Nanobody designs against a cytochrome b5 heme-binding domain-containing protein from Selaginella moellendorffii

Target sequence: MPPPKQRNKVPFEKGFSQMDWLKLTQSHPDLAGLKGRSNRRMIAMEEVKQHRKQDDAWTVLRGRVYNITPYLNFHPGGLDMLMKAAGKDCTSLFNKYHAWVNAEFLLERCLLGALEQ

Starting nanobody, numbered sequentially along the chain: QVQLQESGGGLVMTGGSLRLSCAVSGRTFIFYPTAWFRQAPGKEREFVSGMKAFTGRTYSADSVKDRFTISRDKTKNTVYLQMNSLKPEDTAVYYCAADPSANTRGLSDPSEYDYWGQGTQVTVSS

Computed backbone of the complex, before any changes:
């Protein structure tokens, strides 16, 4: 029964492998889109909710706010699956599907700040 | 370091077409927002058409969105502006701009772009 293959049939374009993502995180000058702003600011959930489009997507993971737009085309589970996290706190969803992945390492260059309590 | 060089401007009759090119040097530019702006004499620089970095989604000013198309050729590191059904009001210096940030909003303010070309003149005559 090969259901994961059939359910997540996402074409992997040249240049969008996980190795390519790691290389991009090493070379891009501002992957998070901070434009000189600090990634230590407190961000309200109301602001996060404004970023839920395919070309403008943020998420919250374990209390931190990430700009996930750069990662969408690199996500092994596909762009549509990751877009379910856009504008939301994805901690529960992430833990359900990706318990073994160190997302903080993968997204460290995408950090925008911390979620405001 | 990103350097931009526009070409393809010139004189064209009303109703005609032109294709502007913006050669982008440096690192692979598909990971950067890019846009075209224009400035007519006595007016402020205004947004024409832009392309978001990672998705390649395009967006254009309402005044041109049915006539102008932004595109890119990743293998040549070149951004294009195809201008159709040109009007005298389109007369301006056209500038290519790029931002080295993954800012995810549609960038239409000139102050949001760090890199600029020198410009190319487009003149549309009656």
């Amino acid at each position: 029964m090969p259901p994961p293959k059939q359910r997540n049939k996402v074409p992997f374009e040249k240049g969008f492998s996980q190795m390519d993502w790691l290389k991009l995180t090493q070379s891009h000058p501002d992957l998070a889109g901070l434009k000189g702003r600090s990634n230590r600011r407190m961000i309200a959930m109301e602001e996060v909710k404004q970023h839920r489009k395919q070309d403008d997507a943020w998420t919250v993971l374990r209390g931190r706010v990430y700009n996930i737009t750069p990662y969408l085309n690199f996500h092994p589970g596909g762009l549509d699956m990751l877009m379910k996290a856009a504008g939301k706190d994805c901690t529960s969803l992430f833990n359900k599907y990706h318990a073994w992945v160190n997302a903080e390492f993968l997204l460290e260059r995408c950090l925008l700040g911390a979620l405001e309590q | 370091q990103v350097q931009l060089q526009e070409s393809g401007g010139g004189l064209v009759m009303t109703g005609g077409s032109l294709r502007l090119s913006c050669a982008v040097s440096g690192r692979t530019f598909i990971f950067y927002p890019t846009a075209w702006f224009r400035q007519a004499p006595g007016k402020e620089r205004e947004f024409v058409s832009g392309m978001k970095a990672f998705t390649g989604r395009t967006y254009s000013a309402d005044s041109v969105k049915d006539r102008f198309t932004i595109s890119r050729d990743k293998t040549k590191n070149t951004v294009y502006l195809q201008m159709n059904s040109l009007k005298p009001e389109d007369t301006a210096v056209y500038y290519c701009a790029a931002d080295p940030s993954a800012n995810t909003r549609g960038l239409s303010d000139p102050s949001e772009y760090d890199y600029w070309g020198q410009g190319t003149q487009v003149t549309v005559s009656s």

All structures and binding effects described here are computed, and none has been tested experimentally.

1. Changing A to G at position 102 in CDR3 is computed to be unfavorable. The parent's A102 rests against target L31 and forms a backbone-to-backbone hydrogen bond with target D30. The variant cannot be placed reliably, perhaps because glycine removes the methyl group and loosens the loop.

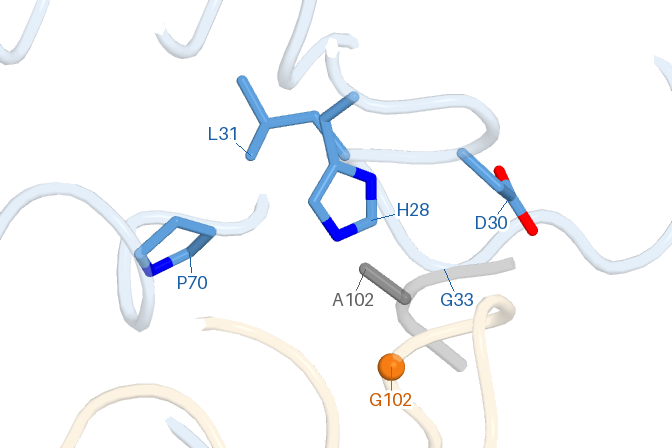
A to G at position 102 near target D30 and L31, with the old side chain gray, the new one orange and target residues blue. Here and below, any dashes link polar atoms that lie close in one sampled model; the text counts only contacts that most of the models share.

2. With F to L at position 54 (CDR2) and A to H at position 102, predicted affinity falls. The parent's F54 lies against target L24, L31 and P70. Leucine offers less surface there and histidine may crowd target L31, but the binding mode is uncertain and neither can be singled out.

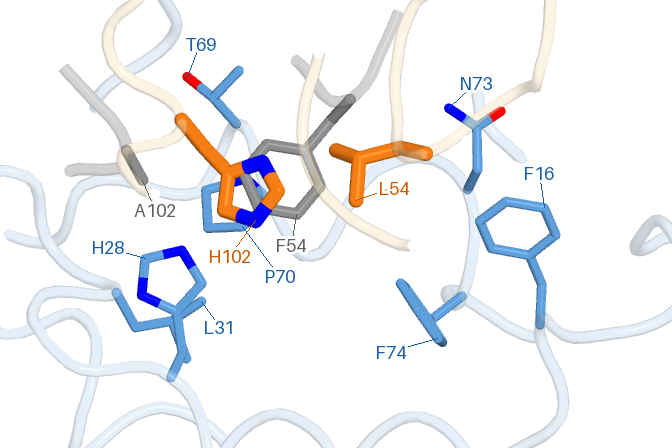
Substitutions at positions 54 and 102, near target L31 and P70.

3. This design combines F to Q at position 54, R to Y at position 57 (CDR2) and T to I at position 104 (CDR3). The modelled interface deteriorates. The substitutions put a polar group at a hydrophobic patch and remove the side chains that salt-bridge target D55 and hydrogen-bond target D56. No dependable pose emerges to separate these effects.

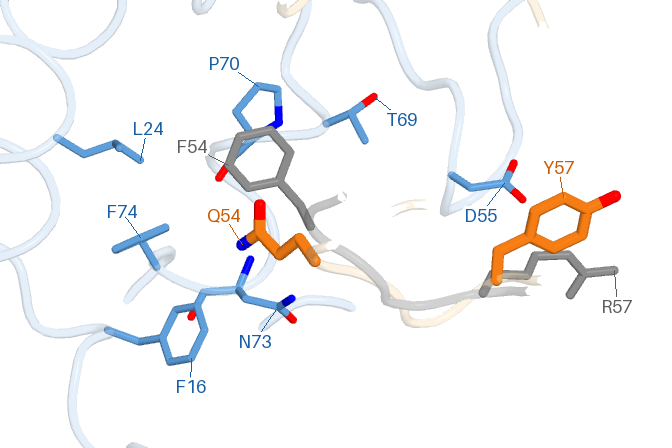
Substitutions at positions 54 and 57, overlaid on the parent's pose near target L24, D55 and P70.

4. After R to N at position 57 and P to R at position 100 (CDR3), predicted affinity rises sharply. N57 trades the salt bridge to target D55 for a hydrogen bond, while R100 settles against target P29, which the proline only grazed. Binder T55 also gains contact with target Q54, and binder L107 with target K35. Either substitution could drive the gain, and both carry into the new parent.

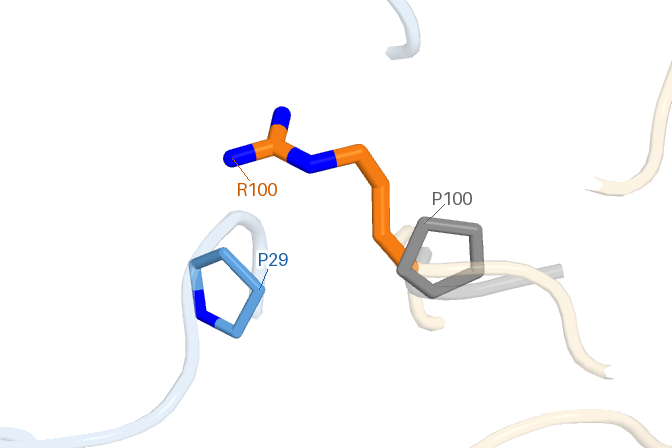
P to R at position 100, beside target P29.

5. Pairing Y to L at position 32 (CDR1) with E to S at position 112 (CDR3) is predicted to be damaging. Leucine keeps the tyrosine's contacts with target H28 and P29, but S112 loses the salt bridge and backbone hydrogen bond to target K35. Polar links to target E13, D55 and D56 also vanish, suggesting a wider disturbance.

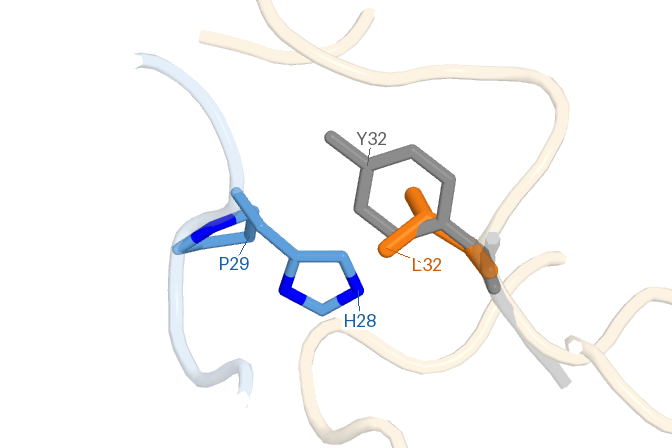
Y to L at position 32, beside target H28 and P29.

6. Within CDR3, S to T at position 101 and L to I at position 107 are together computed to be strongly unfavorable. The parent's S101 hydrogen-bonds to target D30, and both residues touch target K35. Branching next to the backbone may fit poorly here, though the variant's placement is too uncertain to tell.

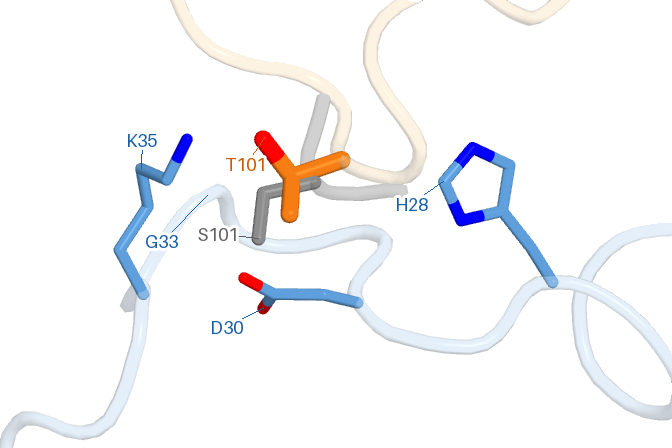
S to T at position 101, near target D30 and K35.

7. When F to L at position 54 is made alone, predicted affinity falls steeply. The parent's ring lies against target L24 and P70, and with leucine the model finds no convincing pose. Hydrophobicity alone seems insufficient, so the patch probably needs the broad aromatic face.

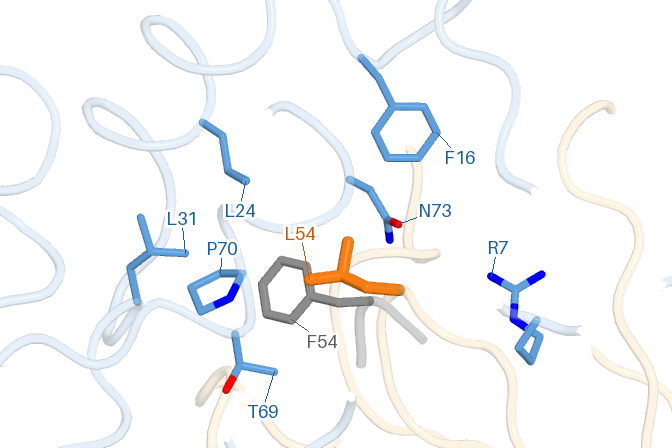
F to L at position 54, near target L24 and P70.

8. With T to S at position 55 in CDR2, the modelled interface improves. Serine stays against target D55 and gives up the threonine's contact with target Q54. The contacts do not explain the gain, although a smaller polar residue may sit more easily beside the aspartate. This design becomes the parent.

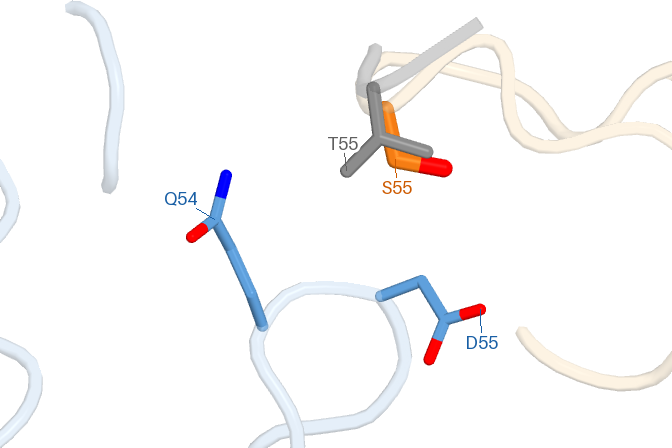
T to S at position 55, beside target Q54 and D55.

9. Substituting E to D at position 112 is predicted to be damaging. The charge is unchanged, but the shorter residue only brushes target K35, losing the salt bridge and backbone hydrogen bond. Binder L107 also leaves that lysine, suggesting that this stretch of CDR3 shifts.

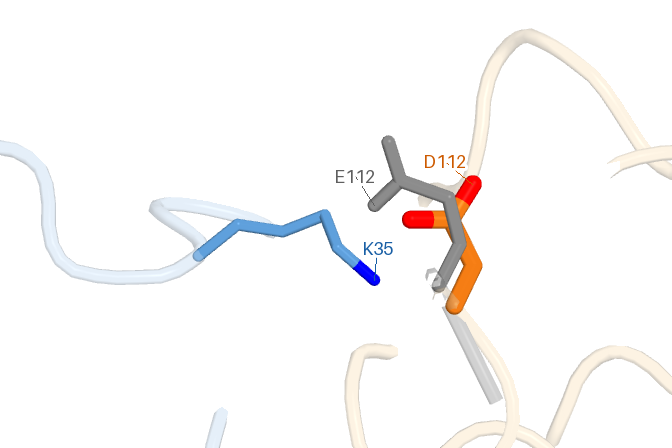
E to D at position 112, beside target K35.

10. Combining D to R at position 109 (CDR3) with E to D at position 112 is predicted to be tolerated, with essentially no change. D112 lacks the salt bridge but here keeps the backbone hydrogen bond to target K35. Neither residue at position 109 makes steady target contact, so comparison with design 9 suggests that arginine compensates indirectly. The parent is retained.

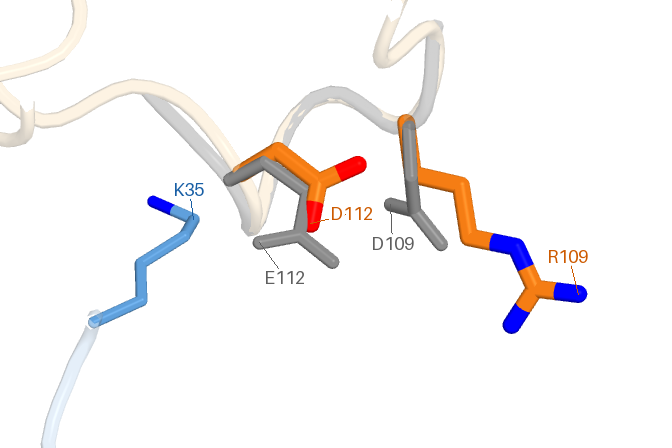
Substitutions at positions 109 and 112, with target K35.

11. The substitutions are I to M at position 30 (CDR1), R to V at position 100 and S to Q at position 101. Predicted affinity drops markedly. The parent's residues meet target F16, P29 and D30, respectively. Glutamine may be too large for the serine's site, but without a trustworthy pose the cause stays open.

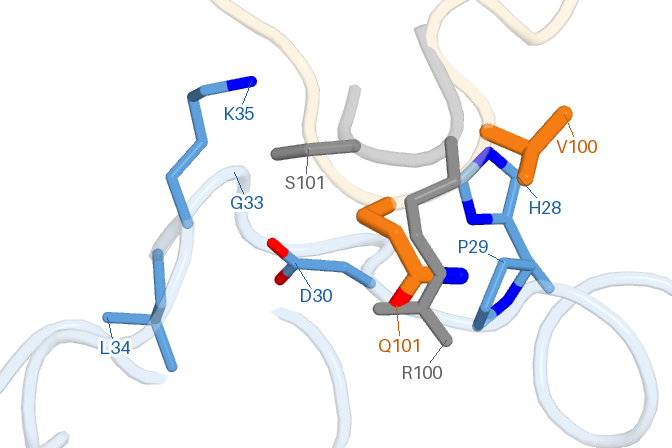
Substitutions at positions 100 and 101, overlaid on the parent's pose near target P29, D30 and K35.

12. Making I to L at position 30 and Y to N at position 32 is computed to be unfavorable. L30 preserves the contact with target F16, whereas N32 leaves target P29 and scarcely reaches target H28. Losing the tyrosine's broad surface is the likelier cause, though it is not tested alone.

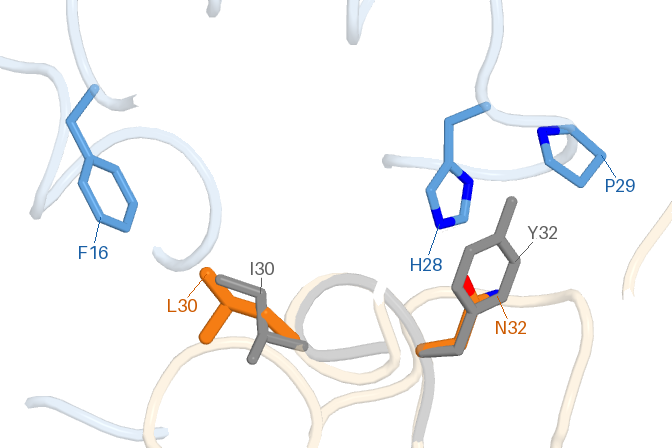
Substitutions at positions 30 and 32, beside target F16, H28 and P29.

13. With F to M at position 31 (CDR1) and D to E at position 99 (CDR3), the modelled interface deteriorates severely. M31 still touches target L24 but loses target F74 and the backbone hydrogen bond to target H28. E99 keeps the salt bridge to target K35, yet binder L107 and the backbone of binder E112 disengage from that lysine. Binder F54 gains a backbone hydrogen bond to target N73, apparently too little to compensate.

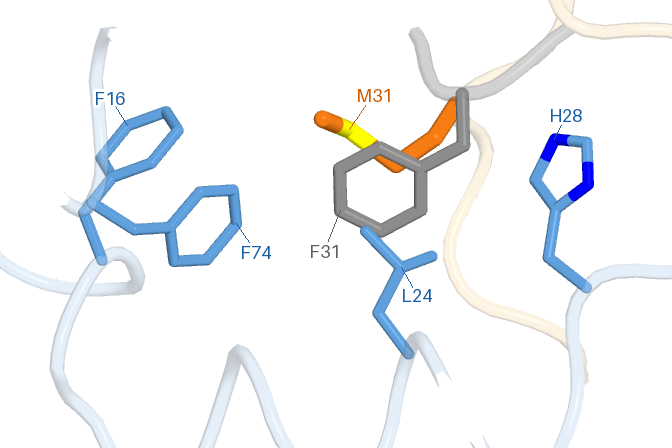
F to M at position 31, near target L24, H28 and F74.

14. This design carries K to R at position 52 (CDR2), R to K at position 105 (CDR3) and E to A at position 112. It is predicted to be highly damaging. R52 maintains the salt bridge to target D55, although binder N57 fits less closely there. Target K35 loses its bonds to position 112, its contact with binder L107 and a marginal one with position 105, which plausibly contributes to the decline.

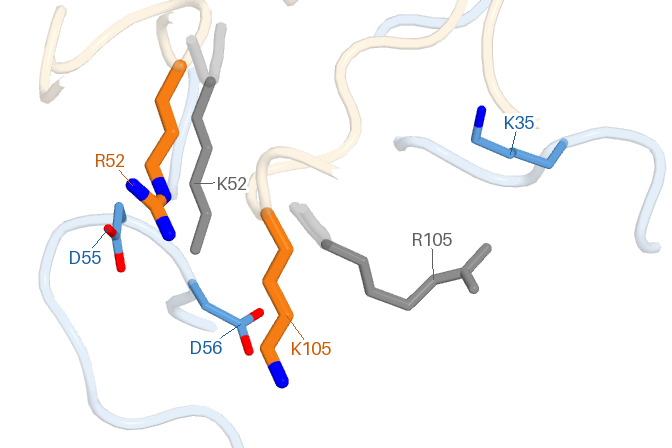
Substitutions at positions 52 and 105, near target K35, D55 and D56.

15. Following D to L at position 99 and S to D at position 101, predicted affinity falls substantially. Leucine cannot form the salt bridge to target K35, and aspartate would put a negative charge beside target D30. Both are plausible liabilities, but the pose is too uncertain to confirm either.

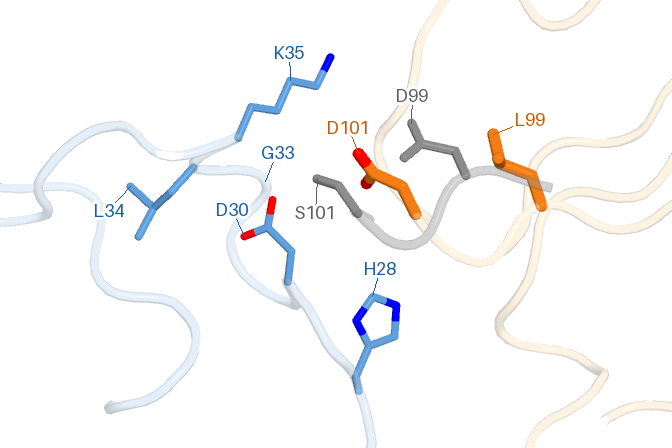
Substitutions at positions 99 and 101, near target D30 and K35.

16. Together, F to A at position 29 (CDR1), N to T at position 57 and D to R at position 109 are predicted to be advantageous. T57 retains the asparagine's hydrogen bond and close contact with target D55, while positions 29 and 109 remain without steady target contact. Binder R27 gains a hydrogen bond to the backbone of target G15, and binder E112 loses its salt bridge to target K35. The benefit may be indirect and cannot be assigned to one substitution. All three are kept.

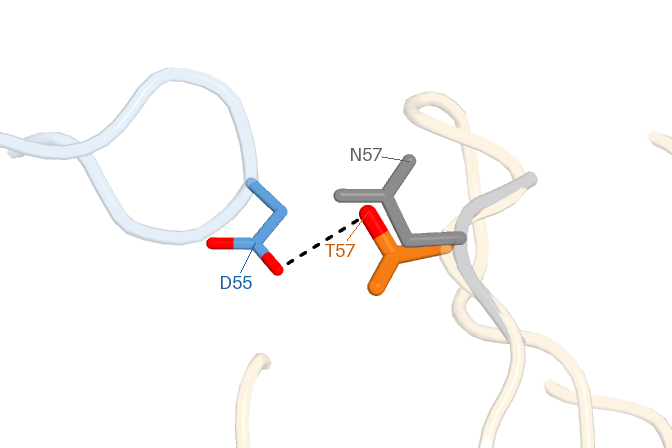
N to T at position 57, beside target D55.

Design 16 is the best overall, with a confidently modelled interface and a predicted affinity far above the start. It carries A29, S55, T57, R100 and R109.

Final sequence: QVQLQESGGGLVMTGGSLRLSCAVSGRTAIFYPTAWFRQAPGKEREFVSGMKAFSGTTYSADSVKDRFTISRDKTKNTVYLQMNSLKPEDTAVYYCAADRSANTRGLSRPSEYDYWGQGTQVTVSS

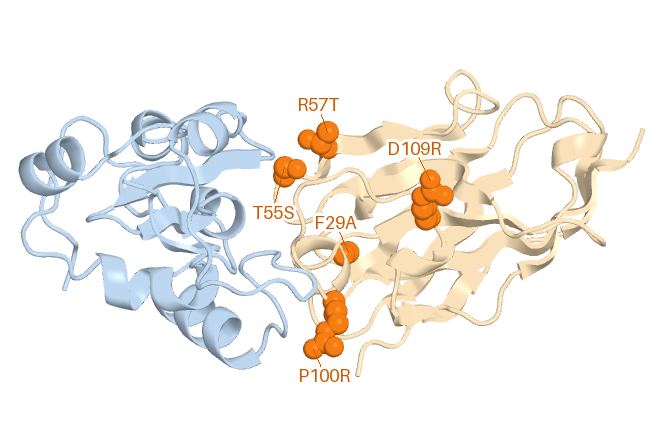
The final complex, with the target pale blue, the binder pale orange and side chains that differ from the start as orange spheres.

The predictions favor aromatic binder residues against the target's nonpolar surfaces: F54 at target L24, L31 and P70, F31 at target L24 and F74, and Y32 at target H28 and P29. The evidence is clearest for F54, where leucine alone is computed to be very costly. Around target D55, they favor a positive charge at binder position 52 and small polar residues at positions 55 and 57.

In CDR3, the preferred models keep R100 against target P29, compact S101 and A102 at target D30, and T104 hydrogen-bonded to target D56. Target K35 is best met by binder D99, L107 and the backbone at position 112, whose salt bridge appears dispensable. The predictions argue against glycine at position 102, bulkier or acidic residues at position 101 and changes that loosen the hold on target K35, although most of these are seen only in combination.